# Editing a nanobody against a Borreliaceae plasmid partition protein

Our target was a plasmid partition protein from Borreliaceae: MRMIEGYSFYKVSEAQEILKNKFDYKITKSHLRYKLEVFECYIRIGNIMMIPEDFLKYLTLSLVLFKKNEKYKIEIKKEIKEKMPKFRELIKKG

We started from this nanobody, numbered sequentially along its chain: QVQLVETGGGLVQPGGSLRLSCTASGFSIKNQWMTWYRQAPGKQRELVAVIMPSGNIKNYTDSVRGRFTISRDNTKNMVYLQMNSLKPEDTAVYYCNVYFTDSWGQGTQVTVSS

This is the structural model for those sequences.
Amino acid sequence: MRMIEGYSFYKVSEAQEILKNKFDYKITKSHLRYKLEVFECYIRIGNIMMIPEDFLKYLTLSLVLFKKNEKYKIEIKKEIKEKMPKFRELIKKG
Amino acid sequence: QVQLVETGGGLVQPGGSLRLSCTASGFSIKNQWMTWYRQAPGKQRELVAVIMPSGNIKNYTDSVRGRFTISRDNTKNMVYLQMNSLKPEDTAVYYCNVYFTDSWGQGTQVTVSS
Repeated sequence: MRMIEGYSFYKVSEAQEILKNKFDYKITKSHLRYKLEVFECYIRIGNIMMIPEDFLKYLTLSLVLFKKNEKYKIEIKKEIKEKMPKFRELIKKG
Repeated sequence: QVQLVETGGGLVQPGGSLRLSCTASGFSIKNQWMTWYRQAPGKQRELVAVIMPSGNIKNYTDSVRGRFTISRDNTKNMVYLQMNSLKPEDTAVYYCNVYFTDSWGQGTQVTVSS
């Protein structure tokens, strides 16, 4: 976990461990990166793909808890898109 | 000092209704996804319902969809679960929680029995 301006960010490997340990959801890093691209819920810091905690919460709701609900997936993607500019501004400073 | 307190549980006959309340203190729920979980004897705790901070998105596990309604009042720092058409399989201890956290209160017992 990495903190920037009081916000928590996770590497792909850390998100994988959270999905496995907290949600009993097994996913490969390759497949997780694919899902991150589908939801557009990551930011690059240098060459490293980083996931804001708020977006990891949204991703777990869609992938693990409500995976059969396509309307819910669409709404989650909308929320990510609306909130992404805040995190991009945080990264530009660093 | 951070605390979630569940109330409103009780003994009710099948087909009855209950309204659960969750009062948060020591923090604001305004920006939090809030949830209801339940745990029946001998079973793992399961998610029942979730509500977005603004209230725009609500979702439910399939077994309660159409019967239960989650709601929130951010000004009172409270979350609610309206439970209608109750069935014996709804018997459990019900907990509210901030999504993605492991801070649990004592819960409130709901027993549905004829």

Every structure and binding effect that follows was computed rather than measured.

## 1. Y99Q

We began in the binder's CDR3 loop, with Y99Q. Tyr99 lay against the target's Phe23, Lys57, Leu61 and Leu65 and hydrogen-bonded to Thr60.

The mutant's predicted affinity trailed that of the starting design, which remained our incumbent, the best so far. The binder could no longer be placed reliably, so we had no contacts to inspect. Presumably glutamine was a poor substitute for an aromatic ring on this largely nonpolar surface.

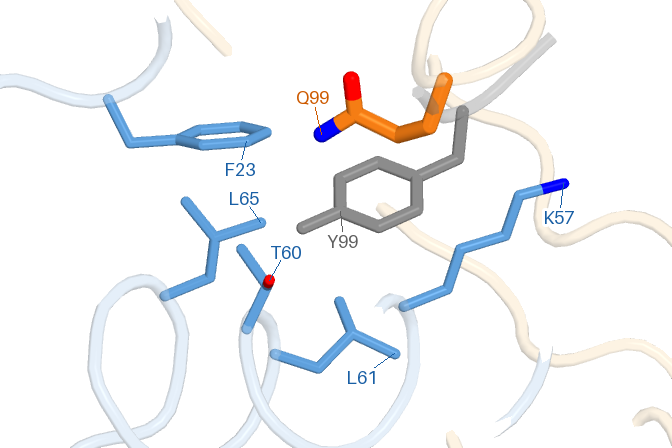
Y99Q, with the old side chain gray, the new one orange, and target residues Phe23, Lys57, Thr60, Leu61 and Leu65 blue. These views use one predicted model apiece and draw its polar contacts as dashes; the discussion ignores those that don't recur across predictions.

## 2. F100K

Next door, the binder's Phe100 rested among the target's Ile18, Phe23, Leu56 and Lys57.

We tried F100K, and modelled binding dropped. Again, no trustworthy arrangement emerged. The likely cost was trading a ring for a positive charge among hydrophobic residues and beside a target lysine.

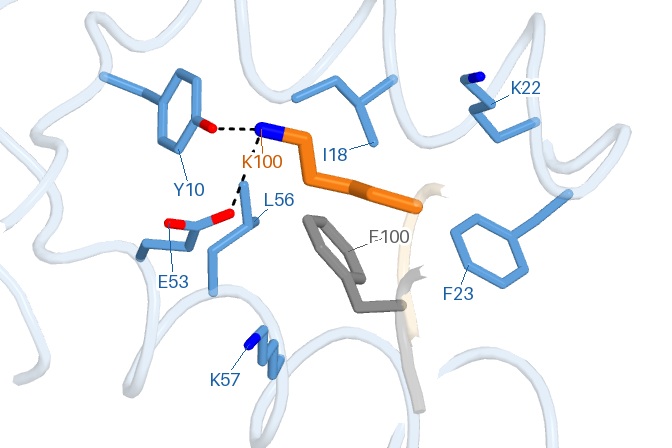
F100K among target residues including Ile18, Lys22, Phe23, Leu56 and Lys57.

## 3. F100W

F100W replaced the same phenylalanine, in the patch around the target's Ile18 and Phe23, with a larger ring system.

Owing to this edit, the predicted complex strengthened, and the mutant became the incumbent. Trp100 kept the old contacts, reached the target's Thr60 and made a backbone hydrogen bond to Lys22. The binder's Tyr99 moved its hydrogen bond from target Thr60 to the Lys57 backbone, and its Asn59 gained one to target Asn69. The broader indole probably filled the patch more completely.

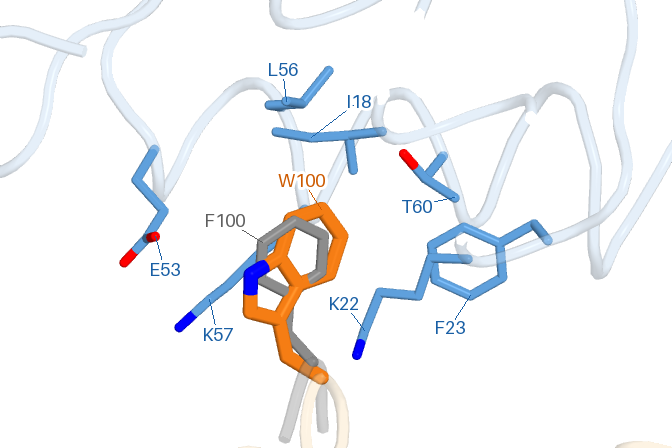
F100W with target residues including Ile18, Lys22, Phe23 and Thr60.

## 4. W33I and N59M

W33I and N59M came together. In CDR1, the binder's Trp33 touched the target's Tyr58 and Leu61. In CDR2, Asn59 met target Phe66 and Tyr72, besides bonding to Asn69.

The pair's predicted affinity far exceeded the incumbent's, and both edits were carried forward. Ile33 kept the same partners, while Met59 gave up the hydrogen bond and extended to target Ile76. Nearby, the binder's Met52 settled against target Tyr58 and Leu61, and its Tyr60 gained a backbone hydrogen bond to target Tyr72. A better nonpolar fit seemed likely, though we could not divide the credit.

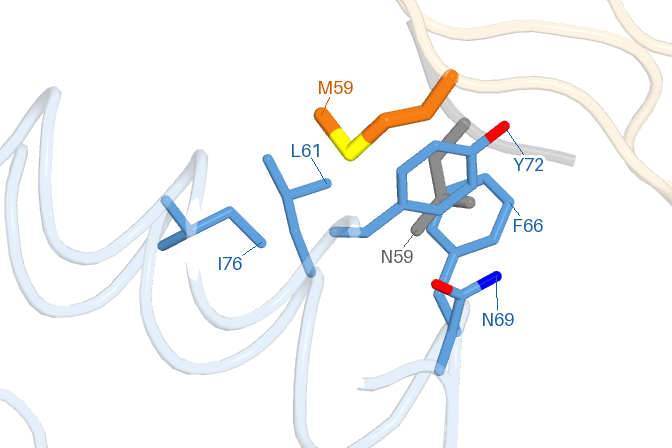
N59M with target Leu61, Phe66, Asn69, Tyr72 and Ile76.

## 5. K58M and M59I

The binder's Lys58 only grazed the target's Tyr72 and Glu75, whereas Met59 sat against Phe66, Tyr72 and Ile76.

We tried K58M with M59I, and computed binding fell sharply. Met58 remained peripheral, Ile59 kept methionine's partners, and the binder's Tyr99 lost target Phe23. Those contacts hardly explained so large a fall, although branched isoleucine may have fitted less comfortably than flexible methionine.

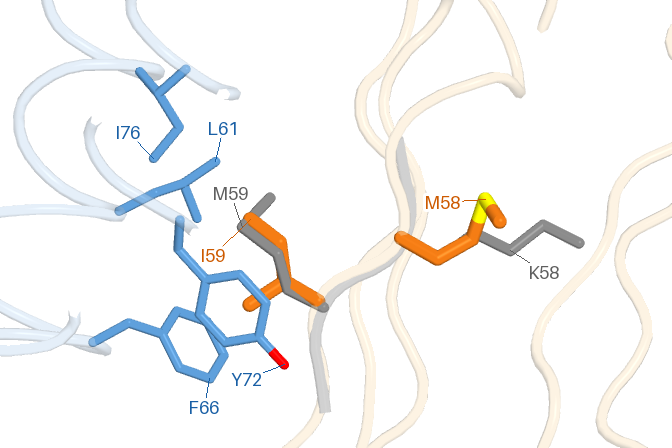
M59I and K58M with target Leu61, Phe66, Tyr72 and Ile76.

## 6. S54R and I57K

S54R and I57K added positive charge to CDR2, where Ser54 skimmed the target's Glu79 and Ile57 leaned on Glu75 and Glu79.

With these edits, the modelled complex stayed about as strong as before, and neither was kept. Both new residues formed salt bridges to target Glu79, and Arg54 also paired with Glu82. However, Arg54 approached the target's Lys83. That repulsion, or the cost of taking water away from charges, may have cancelled the benefit.

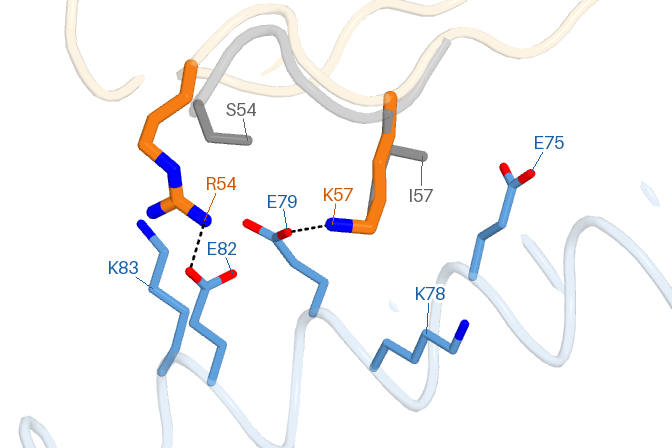
I57K and S54R with target Glu75, Lys78, Glu79, Glu82 and Lys83.

## 7. S54T

S54T added a methyl group to that same binder serine, at the fringe of target Glu79.

Predicted affinity roughly equalled that of the incumbent, which stayed. Thr54 merely brushed the target's Lys83, probably too lightly to matter.

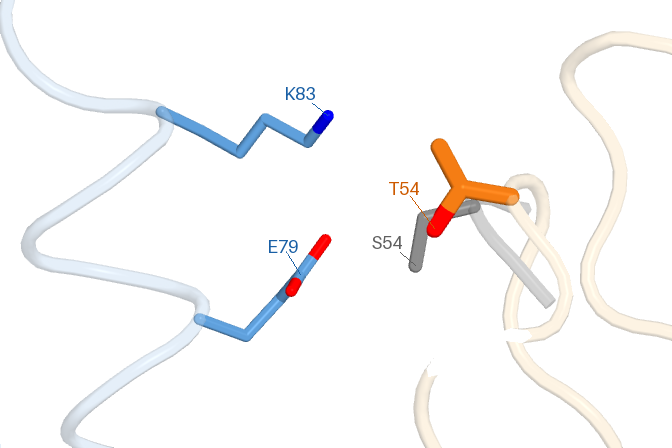
S54T with target Glu79 and Lys83.

## 8. S54Y and Y99F

Now S54Y enlarged the serine beside target Glu79, while Y99F removed the binder hydroxyl that bonded to target Thr60.

When we tried the pair, modelled binding held steady, and we kept the incumbent. Tyr54 lay against the target's Lys83, and Phe99 touched all of tyrosine's partners without the hydrogen bond. Set beside Y99Q, this suggested that the ring mattered more than the hydroxyl, although the two edits could have offset each other.

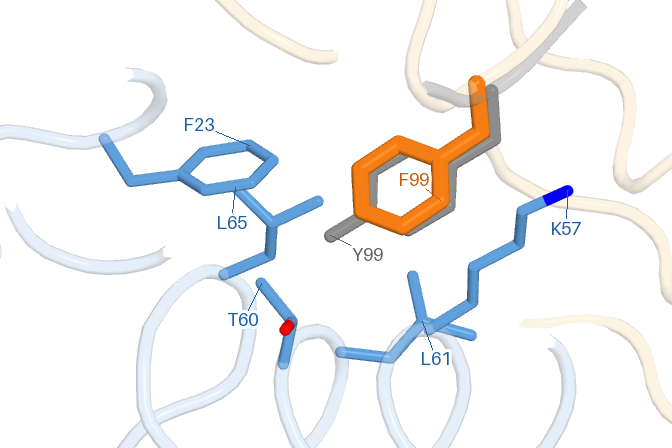
Y99F with target Phe23, Lys57, Thr60, Leu61 and Leu65.

## 9. M59N and W100Y

M59N and W100Y changed two patches at once. The binder's Met59 touched target Phe66, Tyr72 and Ile76, and its Trp100 covered Ile18, Lys22, Phe23, Leu56, Lys57 and Thr60.

Owing to these edits, the predicted complex weakened greatly. Asn59 bonded to the backbone of target Leu65 but lost Tyr72 and Ile76. Tyr100 picked up target Glu53 but lost Ile18, Leu56 and Thr60. Apparently the new polar contacts, including a salt bridge from binder Asp102 to target Lys22, could not replace the nonpolar ones.

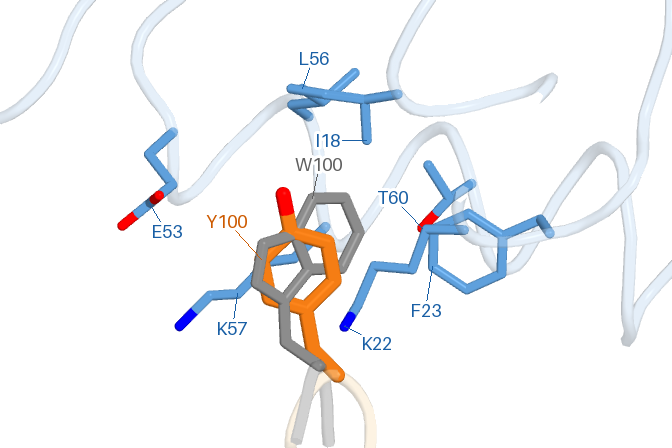
W100Y with target residues including Ile18, Phe23, Glu53 and Leu56.

## 10. I57H

I57H put an imidazole where the binder's isoleucine met target Glu75 and Glu79.

Computed affinity about matched the incumbent's, so the edit was dropped. His57 kept both neighbours and added target Lys78, while binder Ser54 gained a backbone hydrogen bond to Glu79. Perhaps such contacts on a charged surface offered little over contact with water.

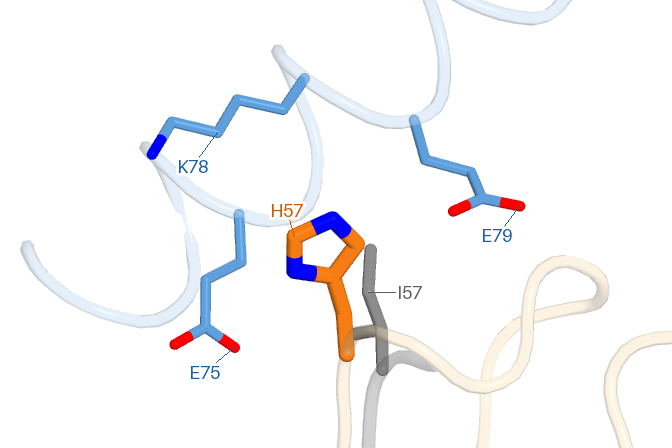
I57H with target Glu75, Lys78 and Glu79.

## 11. I33V and W100Y

The binder's Ile33 spanned target Tyr58 and Leu61, and its Trp100 occupied the patch around Ile18 and Phe23.

We tried I33V with W100Y, and predicted binding dropped. Val33 no longer reached Leu61. Tyr100 retained the backbone hydrogen bond to target Lys22 but again missed Ile18, Leu56 and Thr60. Either smaller side chain could have been responsible, since both left nonpolar surface uncovered.

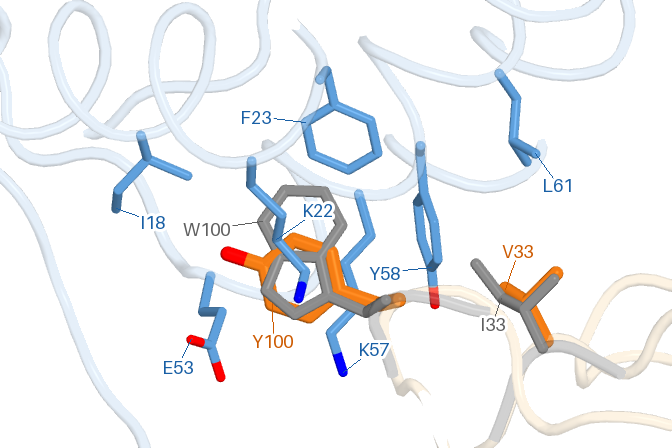
W100Y and I33V with target residues including Lys22, Phe23, Tyr58 and Leu61.

## 12. W100Q

W100Q changed only the binder's tryptophan, which stretched from target Ile18 and Phe23 across to Leu56 and Thr60.

With this edit, the modelled complex became much weaker. Gln100 touched only target Phe23, which the binder's Tyr99 now lost. A flexible amide seemingly could not stand in for the indole's broad face.

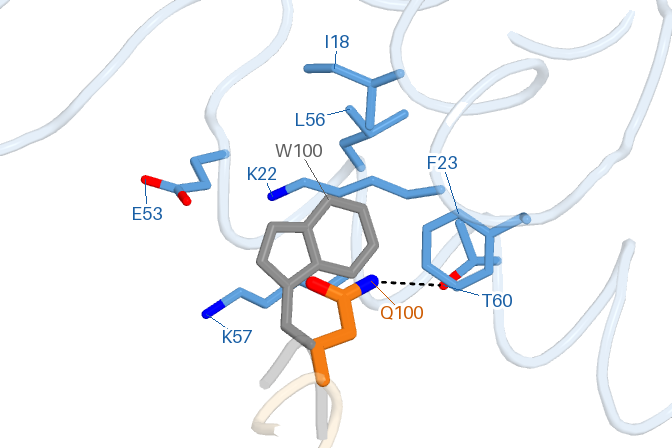
W100Q with target residues including Ile18, Phe23, Leu56 and Thr60.

## 13. M59W and W100D

M59W enlarged the binder residue facing target Phe66, Tyr72 and Ile76, while W100D put an acid where the indole met Lys22 and its hydrophobic neighbours.

Predicted affinity trailed the incumbent's by a wide margin. The binder shifted on the target, with Trp59 against Leu65 and Phe66, and Asp100 left with just a salt bridge to Lys22. The binder's Leu47 and Val50 both lost target Phe66. Excess bulk at 59 and the missing ring at 100 may each have contributed.

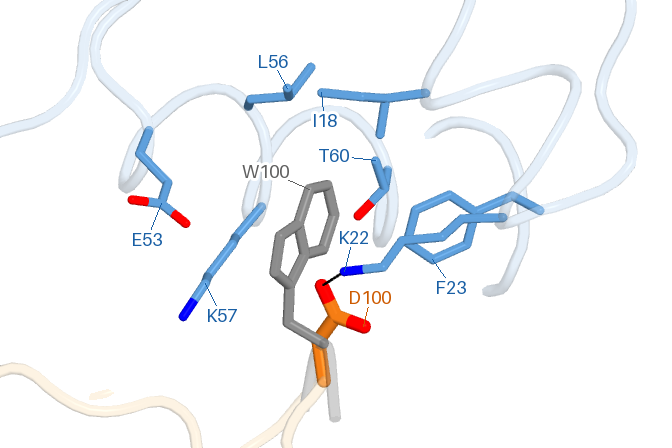
W100D with target residues including Ile18, Lys22, Phe23 and Lys57.

## 14. P53G

Back in CDR2, the binder's Pro53 made only glancing contact with target Tyr58.

We tried P53G, and computed binding held about level, leaving the incumbent in place. Gly53 found no lasting partner, which suggested that the proline had contributed little.

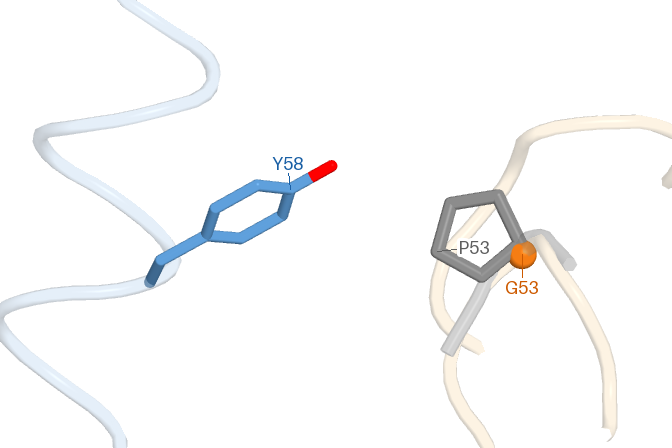
P53G with target Tyr58.

## 15. M59I

M59I now came alone, replacing the binder's methionine against target Phe66, Tyr72 and Ile76.

Owing to this single edit, the predicted complex weakened greatly. This time Ile59 missed Ile76, and binder Tyr99 again lost target Phe23. So M59I was enough to account for the fifth mutant's decline, probably because the site suited a long, unbranched chain.

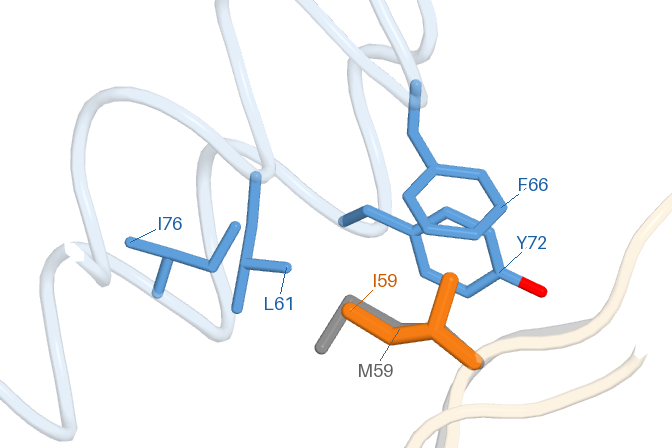
M59I with target Leu61, Phe66, Tyr72 and Ile76.

## 16. I57T

I57T placed a smaller, hydroxyl-bearing side chain where the binder's isoleucine touched target Glu75 and Glu79.

Its predicted affinity exceeded the incumbent's, and the edit was kept. Thr57 preserved both contacts and hydrogen-bonded to Glu79, plausibly suiting the acidic surface while keeping a compact shape. Binder Ser54 also bonded to Glu79, but that bond had appeared in losing mutants too.

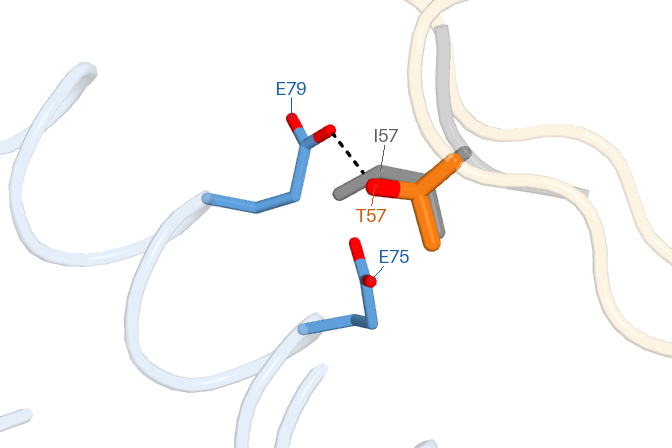
I57T with target Glu75 and Glu79.

## What this target wanted from a binder

The overall best design carried W33I, I57T, N59M and F100W. It was predicted to bind far better than the start, with a confidently modelled interface.

Here was its sequence: QVQLVETGGGLVQPGGSLRLSCTASGFSIKNQIMTWYRQAPGKQRELVAVIMPSGNTKMYTDSVRGRFTISRDNTKNMVYLQMNSLKPEDTAVYYCNVYWTDSWGQGTQVTVSS

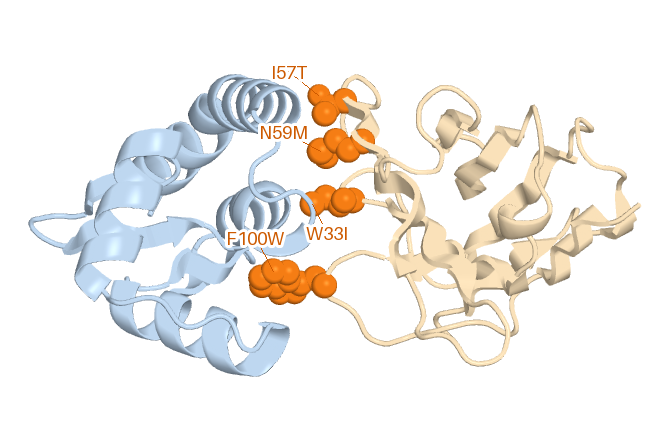
The final complex, target pale blue and binder pale orange, with side chains that differ from the start as orange spheres.

So what did the predictions favor? In CDR3, they favored aromatic rings: tryptophan at 100, over the target's Ile18, Phe23 and Leu56, and tyrosine or possibly phenylalanine at 99, against Leu61 and Leu65. In CDR2, they favored methionine at 59, reaching target Phe66, Tyr72 and Ile76. The binder's Ile33 and Met52 covered target Tyr58 and Leu61, and its Leu47 and Val50 met Phe66, though none of these was tested alone. Facing the target's Glu79, a small hydrogen-bonding threonine did best at binder position 57.

The predictions argued against smaller or charged residues at binder position 100, glutamine at 99, and branching at 59, where asparagine and tryptophan also appeared in losing pairs. Edits at 53 and 54 made little difference, and added salt bridges brought no net modelled gain. Above all, the predictions favored keeping the target's nonpolar surface covered with side chains of matching shape.